Nanobody variants against a Stappiaceae surface antigen domain protein

The target was a surface antigen domain-containing protein from Stappiaceae, and the sequence used may represent only one of its domains.

Target sequence: MLAACSPTASVKPDAQSNTVLTNQDQRLARGAFQNALEKSMSGKSVTWKNAATGASGSITPVKTWKTSAGVYCREYRERIRLASGQSQTNKGSACRSKGGTWQTA

Starting nanobody (VHH): QVQLQESGGGLVQPGGSLRLSCIASGRTSGTHAMGWFRQVPGKERTFVSGIDLDDGSTYYVNSVKGRFTISRDRAKNTVYLQMNSLKPEDTAVYYCAANEKYRPEQYWGQGTQVTVSS

Modelled complex:
């Protein structure tokens, strides 16, 4: 049951990384995540960049499938780049909820 | 849509000062961040300074801290970059950028040239 509260899909803040991503950065990243998974073809990135902090990122859907229960799911790649030049790349999957939002598996 | 217009660029000697302005127009009520990037020919745009329009927090790349100051005038929808102690390496085209609340896209101005040379 603890895993049933899906974290946000694009960037999950933790105590060590919050000193480099702001709450506004995380909101932009979540918006790009939802946009990419809902609207982008596989291979087409949605990017975000925060004019205040200089942080940026991208979400690229990789593939899409439908479960036997009719739920759409997508694999994605995420990149985050800070103004300092630090970057990280993540992979994951997410499924579309009944409420119309994509939640990480 | 938000439209951005930069002004205040020019030619200045090392050690001099310039003040850049960026006026936001159009749908400005949804704008949550504004800032400045710069670009040298053949290279990517890089972050210089920005301001969070919700809480007023300011951010600077290390190379400009102590020399550049970002500020805003909310009544005029304008963000300023005061550039002091200018160096030749500050020479670039300076672009204003903004983010809207509900959109991941970033908006850009046309750019203003800053040239620091003796």
């Amino acid at each position: 049951m603890l895993a049933a509260c899906s974290p946000t899909a694009s960037v999950k803040p933790d105590a060590q990384s919050n000193t480099v991503l702001t709450n506004q950065d995380q909101r932009l990243a979540r918006g790009a995540f939802q946009n990419a998974l809902e609207k982008s073809m596989s291979g087409k990135s949605v990017t975000w960049k925060n004019a205040a902090t200089g942080a940026s990122g991208s979400i690229t859907p990789v593939k899409t499938w439908k479960t036997s229960a009719g739920v759409y799911c997508r694999e994605y790649r995420e990149r985050i780049r800070l103004a300092s030049g630090q970057s990280q790349t993540n992979k994951g999957s997410a499924c579309r909820s009944k409420g119309g939002t994509w939640q990480t598996a | 849509q938000v439209q951005l217009q930069e002004s205040g660029g020019g030619l200045v000697q090392p050690g001099g000062s310039l003040r850049l302005s960026c006026i936001a127009s159009g749908r400005t009520s949804g704008t949550h961040a504004m800032g400045w990037f710069r670009q040298v020919p053949g290279k990517e745009r890089t972050f210089v300074s920005g301001i969070d329009l919700d809480d007023g927090s300011t951010y600077y790349v290390n190379s400009v801290k102590g020399r550049f100051t970002i500020s805003r005038d909310r009544a005029k929808n304008t963000v300023y970059l005061q550039m002091n102690s200018l160096k030749p390496e500050d020479t670039a085209v300076y672009y204003c950028a903004a983010n809207e609340k509900y959109r991941p896209e970033q908006y850009w101005g046309q750019g203003t040239q800053v040239t620091v040379s003796s």

Both chains are numbered sequentially, without an antibody numbering scheme. All structures and outcomes were computed rather than measured, with the effect of each change inferred from the predicted complex.

The site centred on a target strand carrying Lys49 and Asn50 and the following loop of Ala51, Ala52 and Thr53, flanked by a helix bearing Gln24 and Ala32. The starting nanobody met it with all three CDRs and with framework residues Phe37 and Phe47. Each variant was made from, and compared with, the current lead, initially the starting design. All replacements were in the nanobody.

Asn99→Tyr changed a CDR3 residue that hydrogen-bonded to the target backbone at Lys49 and Ala51 and rested against Asn50. The variant was predicted to bind far more weakly, and no reliable complex emerged. A bulky ring probably could neither fit there nor reproduce the bonds of the compact amide.

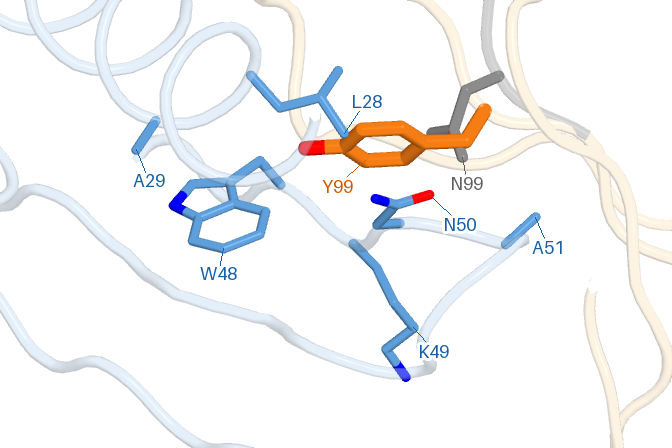
Asn99→Tyr overlaid on the lead's pose near target Lys49, Asn50 and Ala51, with the old side chain gray, the new one orange and target residues blue. Dashes in these pictures mark polar contacts in a single prediction; the discussion ignores those that don't recur across predictions.

Tyr59→Gln replaced a CDR2 ring lying against the target's Thr22, Ala52 and Thr53. It came out far behind in the prediction, without a trustworthy binding mode. Flexible, polar glutamine was presumably a poor substitute for a broad face covering these small side chains.

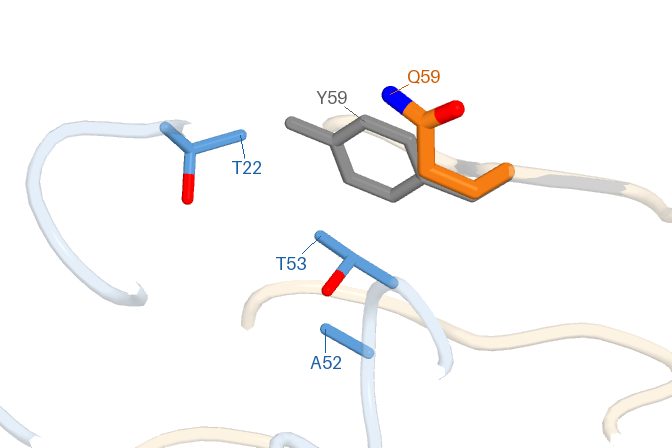
Tyr59→Gln overlaid on the lead's pose beside target Thr22, Ala52 and Thr53.

Gly35→Tyr added a side chain at a CDR1 position that only grazed target Ala51. The replacement was predicted to be strongly deleterious, and the nanobody's placement became uncertain. The glycine may have mattered chiefly by leaving room for the target loop.

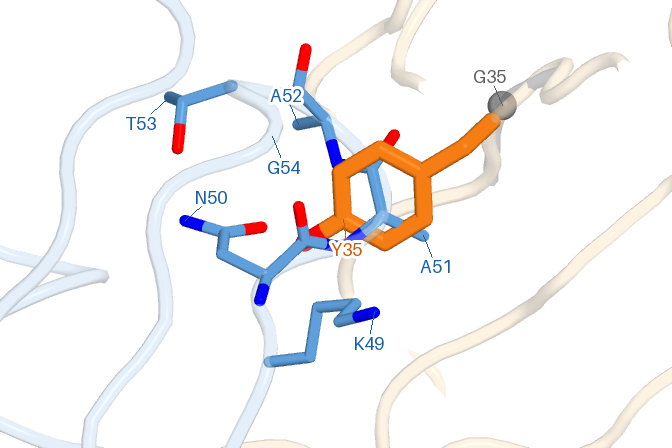
Gly35→Tyr overlaid on the lead's pose near target residues Lys49 through Gly54.

Gly35→Leu put an aliphatic group at the same position beside target Ala51. Predicted binding was again much weaker, with no dependable pose. That both leucine and tyrosine fared badly suggested a shortage of space.

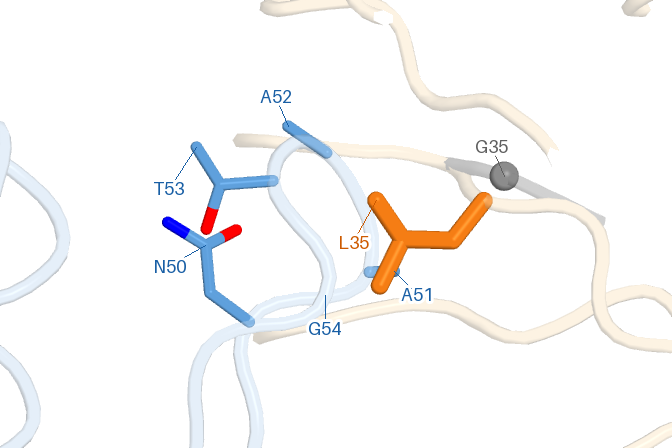
Gly35→Leu overlaid on the lead's pose near target residues Asn50 through Gly54.

Tyr59→Met and Pro104→Arg together altered the ring over target Thr22, Ala52 and Thr53 and a CDR3 proline touching target Ala32. The pair fell far behind in the prediction and yielded no convincing complex. Losing the ring, freeing the loop backbone or placing a charge against a nonpolar spot could each have contributed.

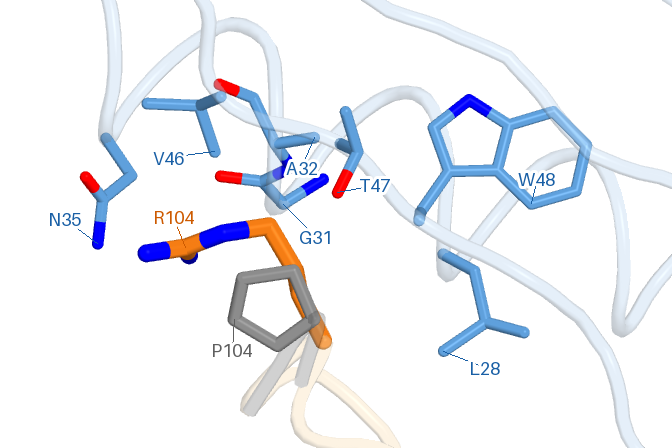
Pro104→Arg overlaid on the lead's pose near target Leu28, Ala32 and Trp48.

Lys101→Glu reversed the charge of a CDR3 residue that had no persistent contact with the target. This variant was predicted to bind more tightly and became the current lead. Glu101 lay against target Arg27 and formed a salt bridge with it, so the gain plausibly came from turning a like charge near that arginine into a complementary one.

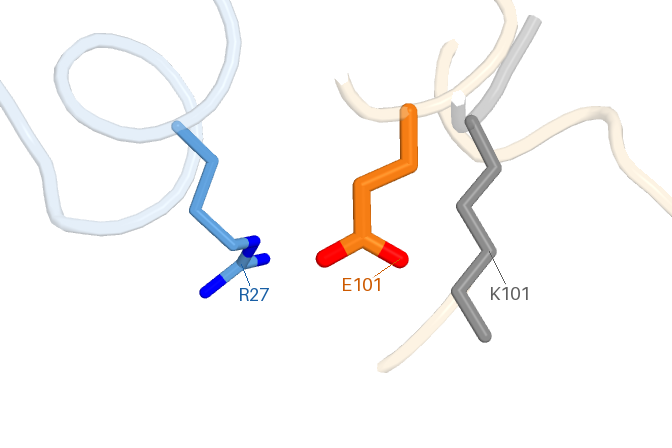
Lys101→Glu with target Arg27.

Asp54→Gln in CDR2 and Tyr102→Arg in CDR3 changed residues that both met target Arg27 in the current lead, the aspartate through a salt bridge and the tyrosine through packing. The combination was predicted to be deleterious. Neither new residue held a contact, and target Lys49 lost its packing with nanobody Phe37 and its backbone hydrogen bond from Gln106. Removing an acid and adding a base probably made this surface less suited to Arg27, though the effects were not separated.

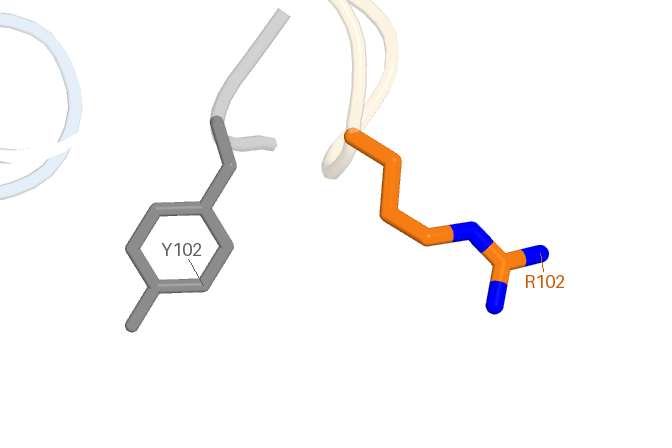
Tyr102→Arg with the earlier nanobody overlaid on the variant's pose and no target residue near enough to draw.

Asp52→His and Tyr59→His were both in CDR2, where the aspartate brushed target Gln24 and Ala52 and the tyrosine covered target Thr22, Ala52 and Thr53. The variant was predicted to bind much more weakly and could not be placed with confidence. Histidine may have been too small and polar at position 59, or too bulky at 52.

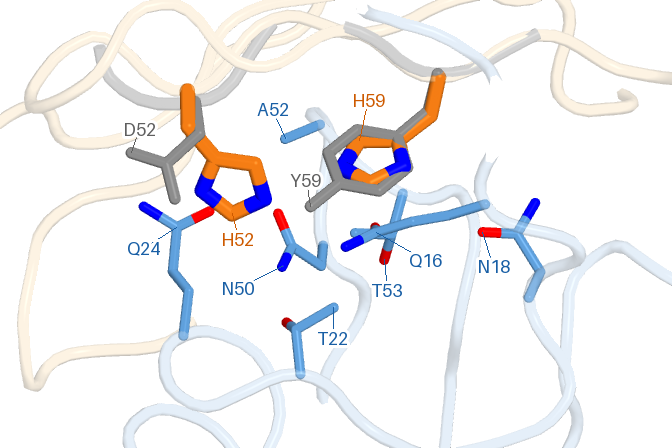
Tyr59→His and Asp52→His overlaid on the lead's pose near target Thr22, Gln24, Ala52 and Thr53.

Ile51→Thr and Asp52→Ser changed neighbouring CDR2 residues that lightly touched target Ala52, with the aspartate also skimming Gln24. Together they were predicted to be neutral, and the current lead was retained. Thr51 kept the light touch, while Ser52 hydrogen-bonded to target Gln24. The added bond brought no net advantage, perhaps because it merely replaced bonds to water.

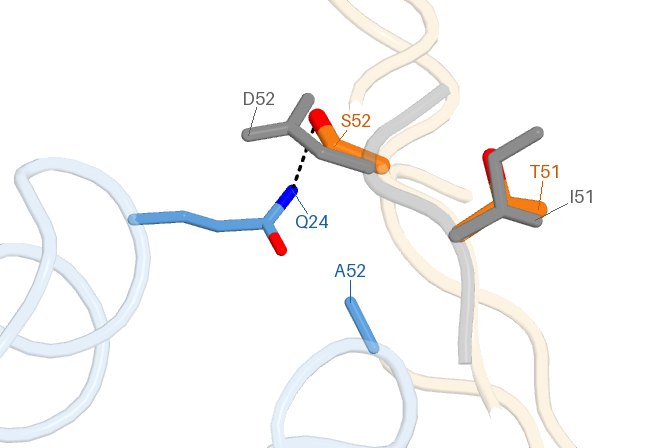
Asp52→Ser and Ile51→Thr with target Gln24 and Ala52.

Tyr59→Phe removed only the hydroxyl from the ring against target Thr22, Ala52 and Thr53. Predicted binding was essentially unchanged, so the replacement was not carried forward. Phenylalanine kept the same packing partners, and elsewhere nanobody Glu44 gained a salt bridge with target Arg81. Set beside the glutamine result, this implied that the ring mattered and its hydroxyl was dispensable.

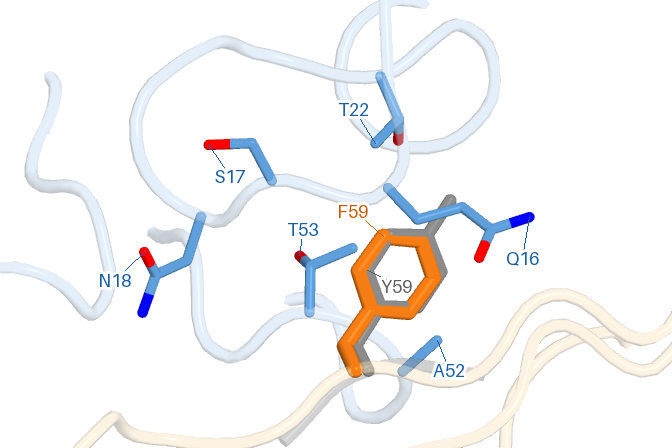
Tyr59→Phe with target Thr22, Ala52 and Thr53.

Gly50→Ser and Tyr59→Val enlarged a CDR2 residue in glancing contact with target Ala51 and Ala52 and shortened the one covering Thr22, Ala52 and Thr53. The prediction put this variant far behind, with no settled pose. Valine probably could not span the patch the ring had covered, and any crowding by serine could not be judged separately.

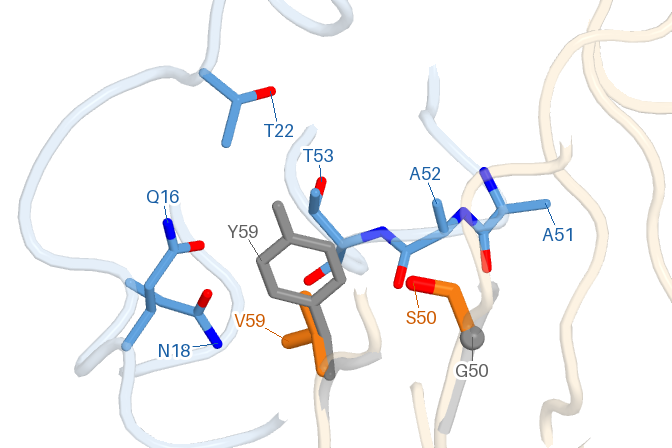
Tyr59→Val and Gly50→Ser overlaid on the lead's pose near target Thr22, Ala51, Ala52 and Thr53.

Tyr102→Glu and Gln106→Trp replaced the CDR3 ring against target Arg27 and a glutamine that leaned on target Lys49 and hydrogen-bonded to its backbone. They were predicted to be strongly deleterious. Glu102 found no lasting partner despite its charge. Trp106 still lay against Lys49 but lacked the hydrogen bond, and nanobody Phe37 lost contact with target Lys49 and Ala51. The large indole may have held the framework away from the target.

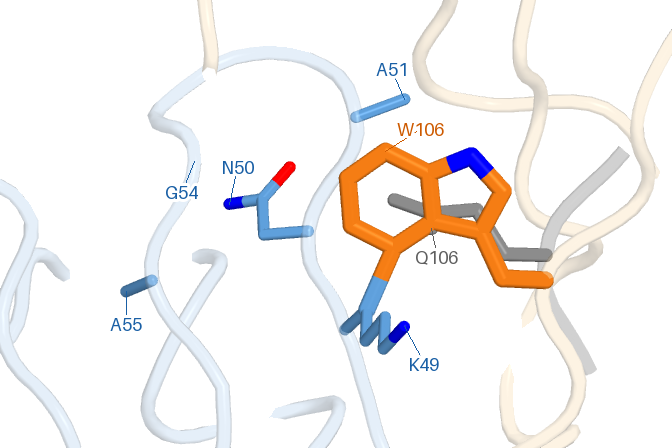
Gln106→Trp with target Lys49, Asn50 and Ala51.

Gly35→Val and Tyr59→Ile introduced branched side chains beside target Ala51 and over the patch of Thr22, Ala52 and Thr53. The variant was predicted to bind far more weakly. The nanobody moved to a different pose, with Val35 just reaching target Met41 and Ile59 against Met41 and Gly43. These contacts more likely reflected disruption of the original fit than a useful alternative site.

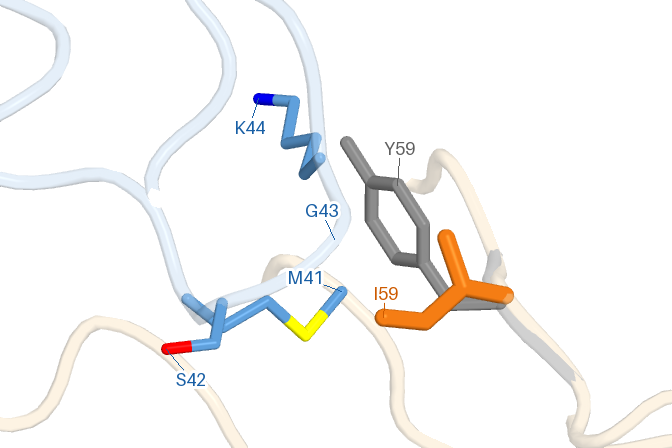
Tyr59→Ile near target Met41 and Gly43, with the earlier nanobody overlaid on the variant's pose.

Ala33→Leu and Pro104→Leu enlarged a CDR1 residue nestled against target Ala51 and Ala52 and the CDR3 proline, which now touched target Ala32 and Val46. The pair came out far behind in the prediction, and the arrangement of the complex was unreliable. Both contacts may already have been too snug for leucine, although neither replacement was tested alone.

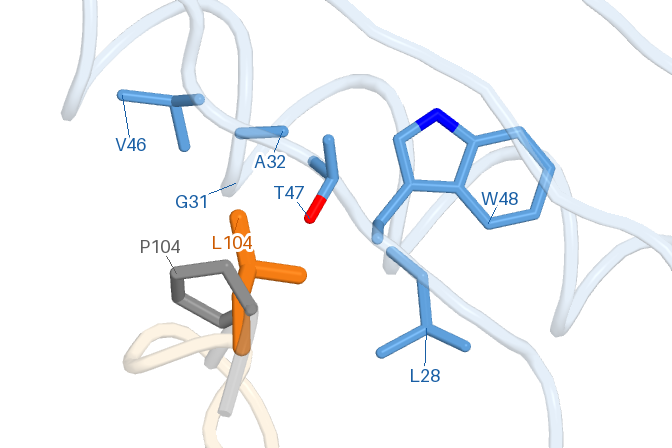
Pro104→Leu with target Ala32, Val46 and Trp48.

Thr58→Lys changed a CDR2 residue with no regular target partner, while Gln106→Glu changed the residue packed on target Lys49 and bonded to its backbone. Tighter binding was predicted, and the variant became the current lead. Lys58 stayed clear of the target, Glu106 kept the packing without the hydrogen bond, and nanobody Tyr102 gained contacts with target Gln24 and Leu28. An acid near Lys49 may have helped, but no salt bridge appeared and neither replacement could be credited individually.

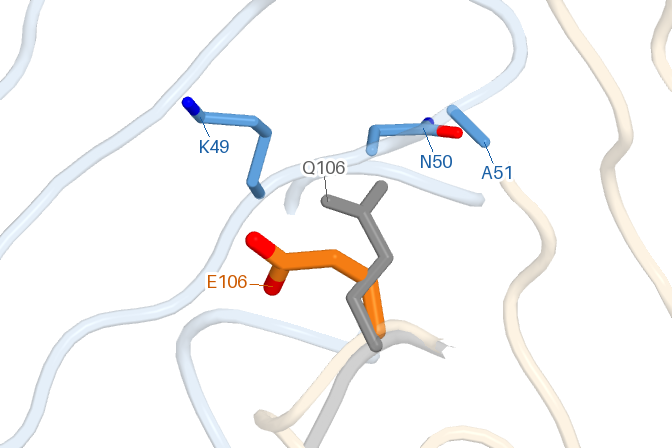
Gln106→Glu with target Lys49, Asn50 and Ala51.

Arg103→Glu and Glu106→Ala altered CDR3 residues that respectively grazed target Leu28 and rested on target Lys49. The pair was predicted to be beneficial and was carried forward as the current lead. Glu103 still only grazed Leu28, and Ala106 made little contact with Lys49. The larger changes lay elsewhere: nanobody Pro104 formed a backbone-to-backbone hydrogen bond with target Lys49, Glu105 hydrogen-bonded to target Thr47, and Phe37 reached target Gly54. Meanwhile, nanobody Tyr102 left target Gln24, Arg27 and Leu28. Less bulk at 106 and less positive charge at 103 may together have let CDR3 settle against the strand.

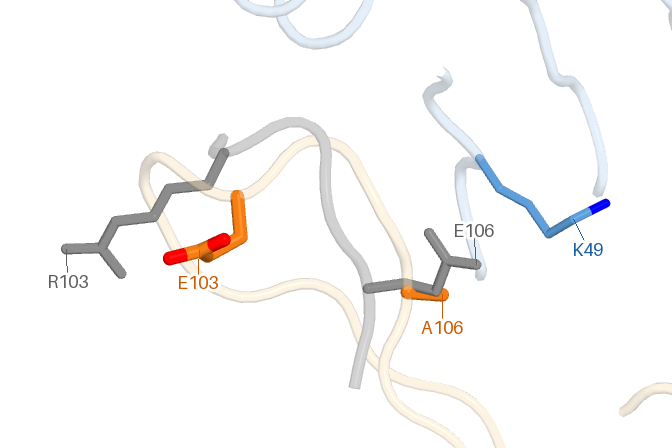
Glu106→Ala and Arg103→Glu with target Lys49.

Gly35→Arg and Glu103→Pro changed residues with only marginal contacts, to target Ala51 and Leu28 respectively. The variant was predicted to bind far more weakly and gave no credible pose. This fitted the other enlargements at position 35, though proline could also have distorted CDR3.

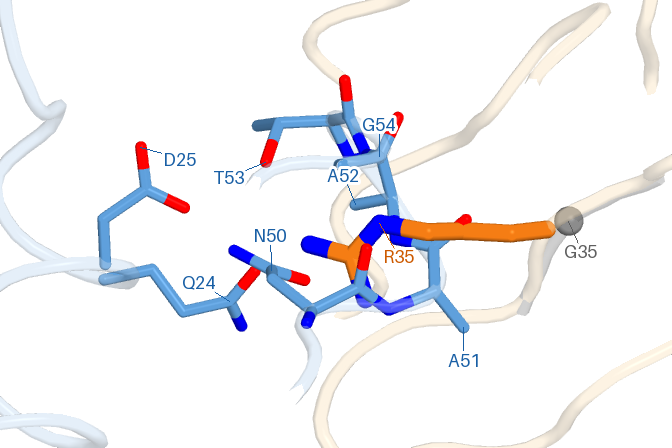
Gly35→Arg overlaid on the lead's pose near target Gln24, Asn50, Ala51 and Ala52.

Tyr59→Val and Glu105→Tyr replaced the ring over target Thr22, Ala52 and Thr53 and the glutamate that packed against and hydrogen-bonded to target Thr47. The combination was predicted to be strongly deleterious, leaving the pose undetermined. Loss of the ring might have sufficed, so little could be concluded about position 105.

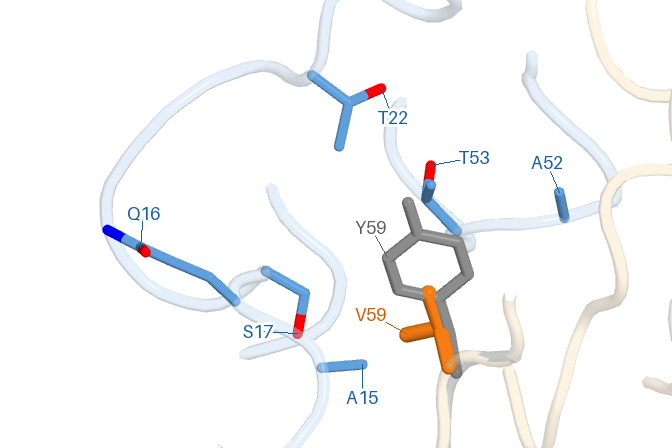
Tyr59→Val overlaid on the lead's pose near target Thr22, Ala52 and Thr53.

The best design carried Thr58→Lys, Lys101→Glu, Arg103→Glu and Gln106→Ala relative to the start. It was predicted to bind far more tightly than the starting nanobody, with a confidently modelled interface.

Final sequence: QVQLQESGGGLVQPGGSLRLSCIASGRTSGTHAMGWFRQVPGKERTFVSGIDLDDGSKYYVNSVKGRFTISRDRAKNTVYLQMNSLKPEDTAVYYCAANEEYEPEAYWGQGTQVTVSS

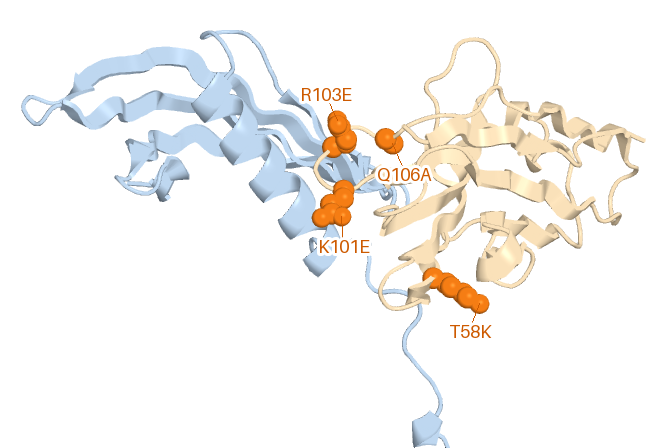
The whole final complex, with the target pale blue, the nanobody pale orange and side chains differing from the start as orange spheres.

Overall, the predictions favored a close fit around the target loop from Ala51 to Gly54. The nanobody supplied small residues there, Ala33 and Gly35, alongside the rings of Phe37 and Phe47. Position 59 needed tyrosine or phenylalanine over target Thr22, Ala52 and Thr53. Along the target strand, the favored arrangement had nanobody Asn99 bonding to the backbone of Lys49 and Ala51, Pro104 bonding to Lys49 and packing on Trp48, and Glu105 bonding to Thr47. Framework Trp108 against target Lys49, framework Glu44 paired with target Arg81, and CDR1 His32 with its backbone bond to target Gln24 completed the main contacts.

The predictions also favored a less basic CDR3, with glutamate at 101 and the pairing of Glu103 with a small Ala106. The bridge from Glu101 to target Arg27 was not among the final contacts, however, and acidity alone was no guarantee, as the variant containing Glu102 showed. The clearest things to avoid were bulk at nanobody positions 35 and 99 and loss of the six-membered ring at 59. Larger residues at 33, 104 and 106, and added positive charge near target Arg27, were also disfavored, though only on the evidence of paired replacements.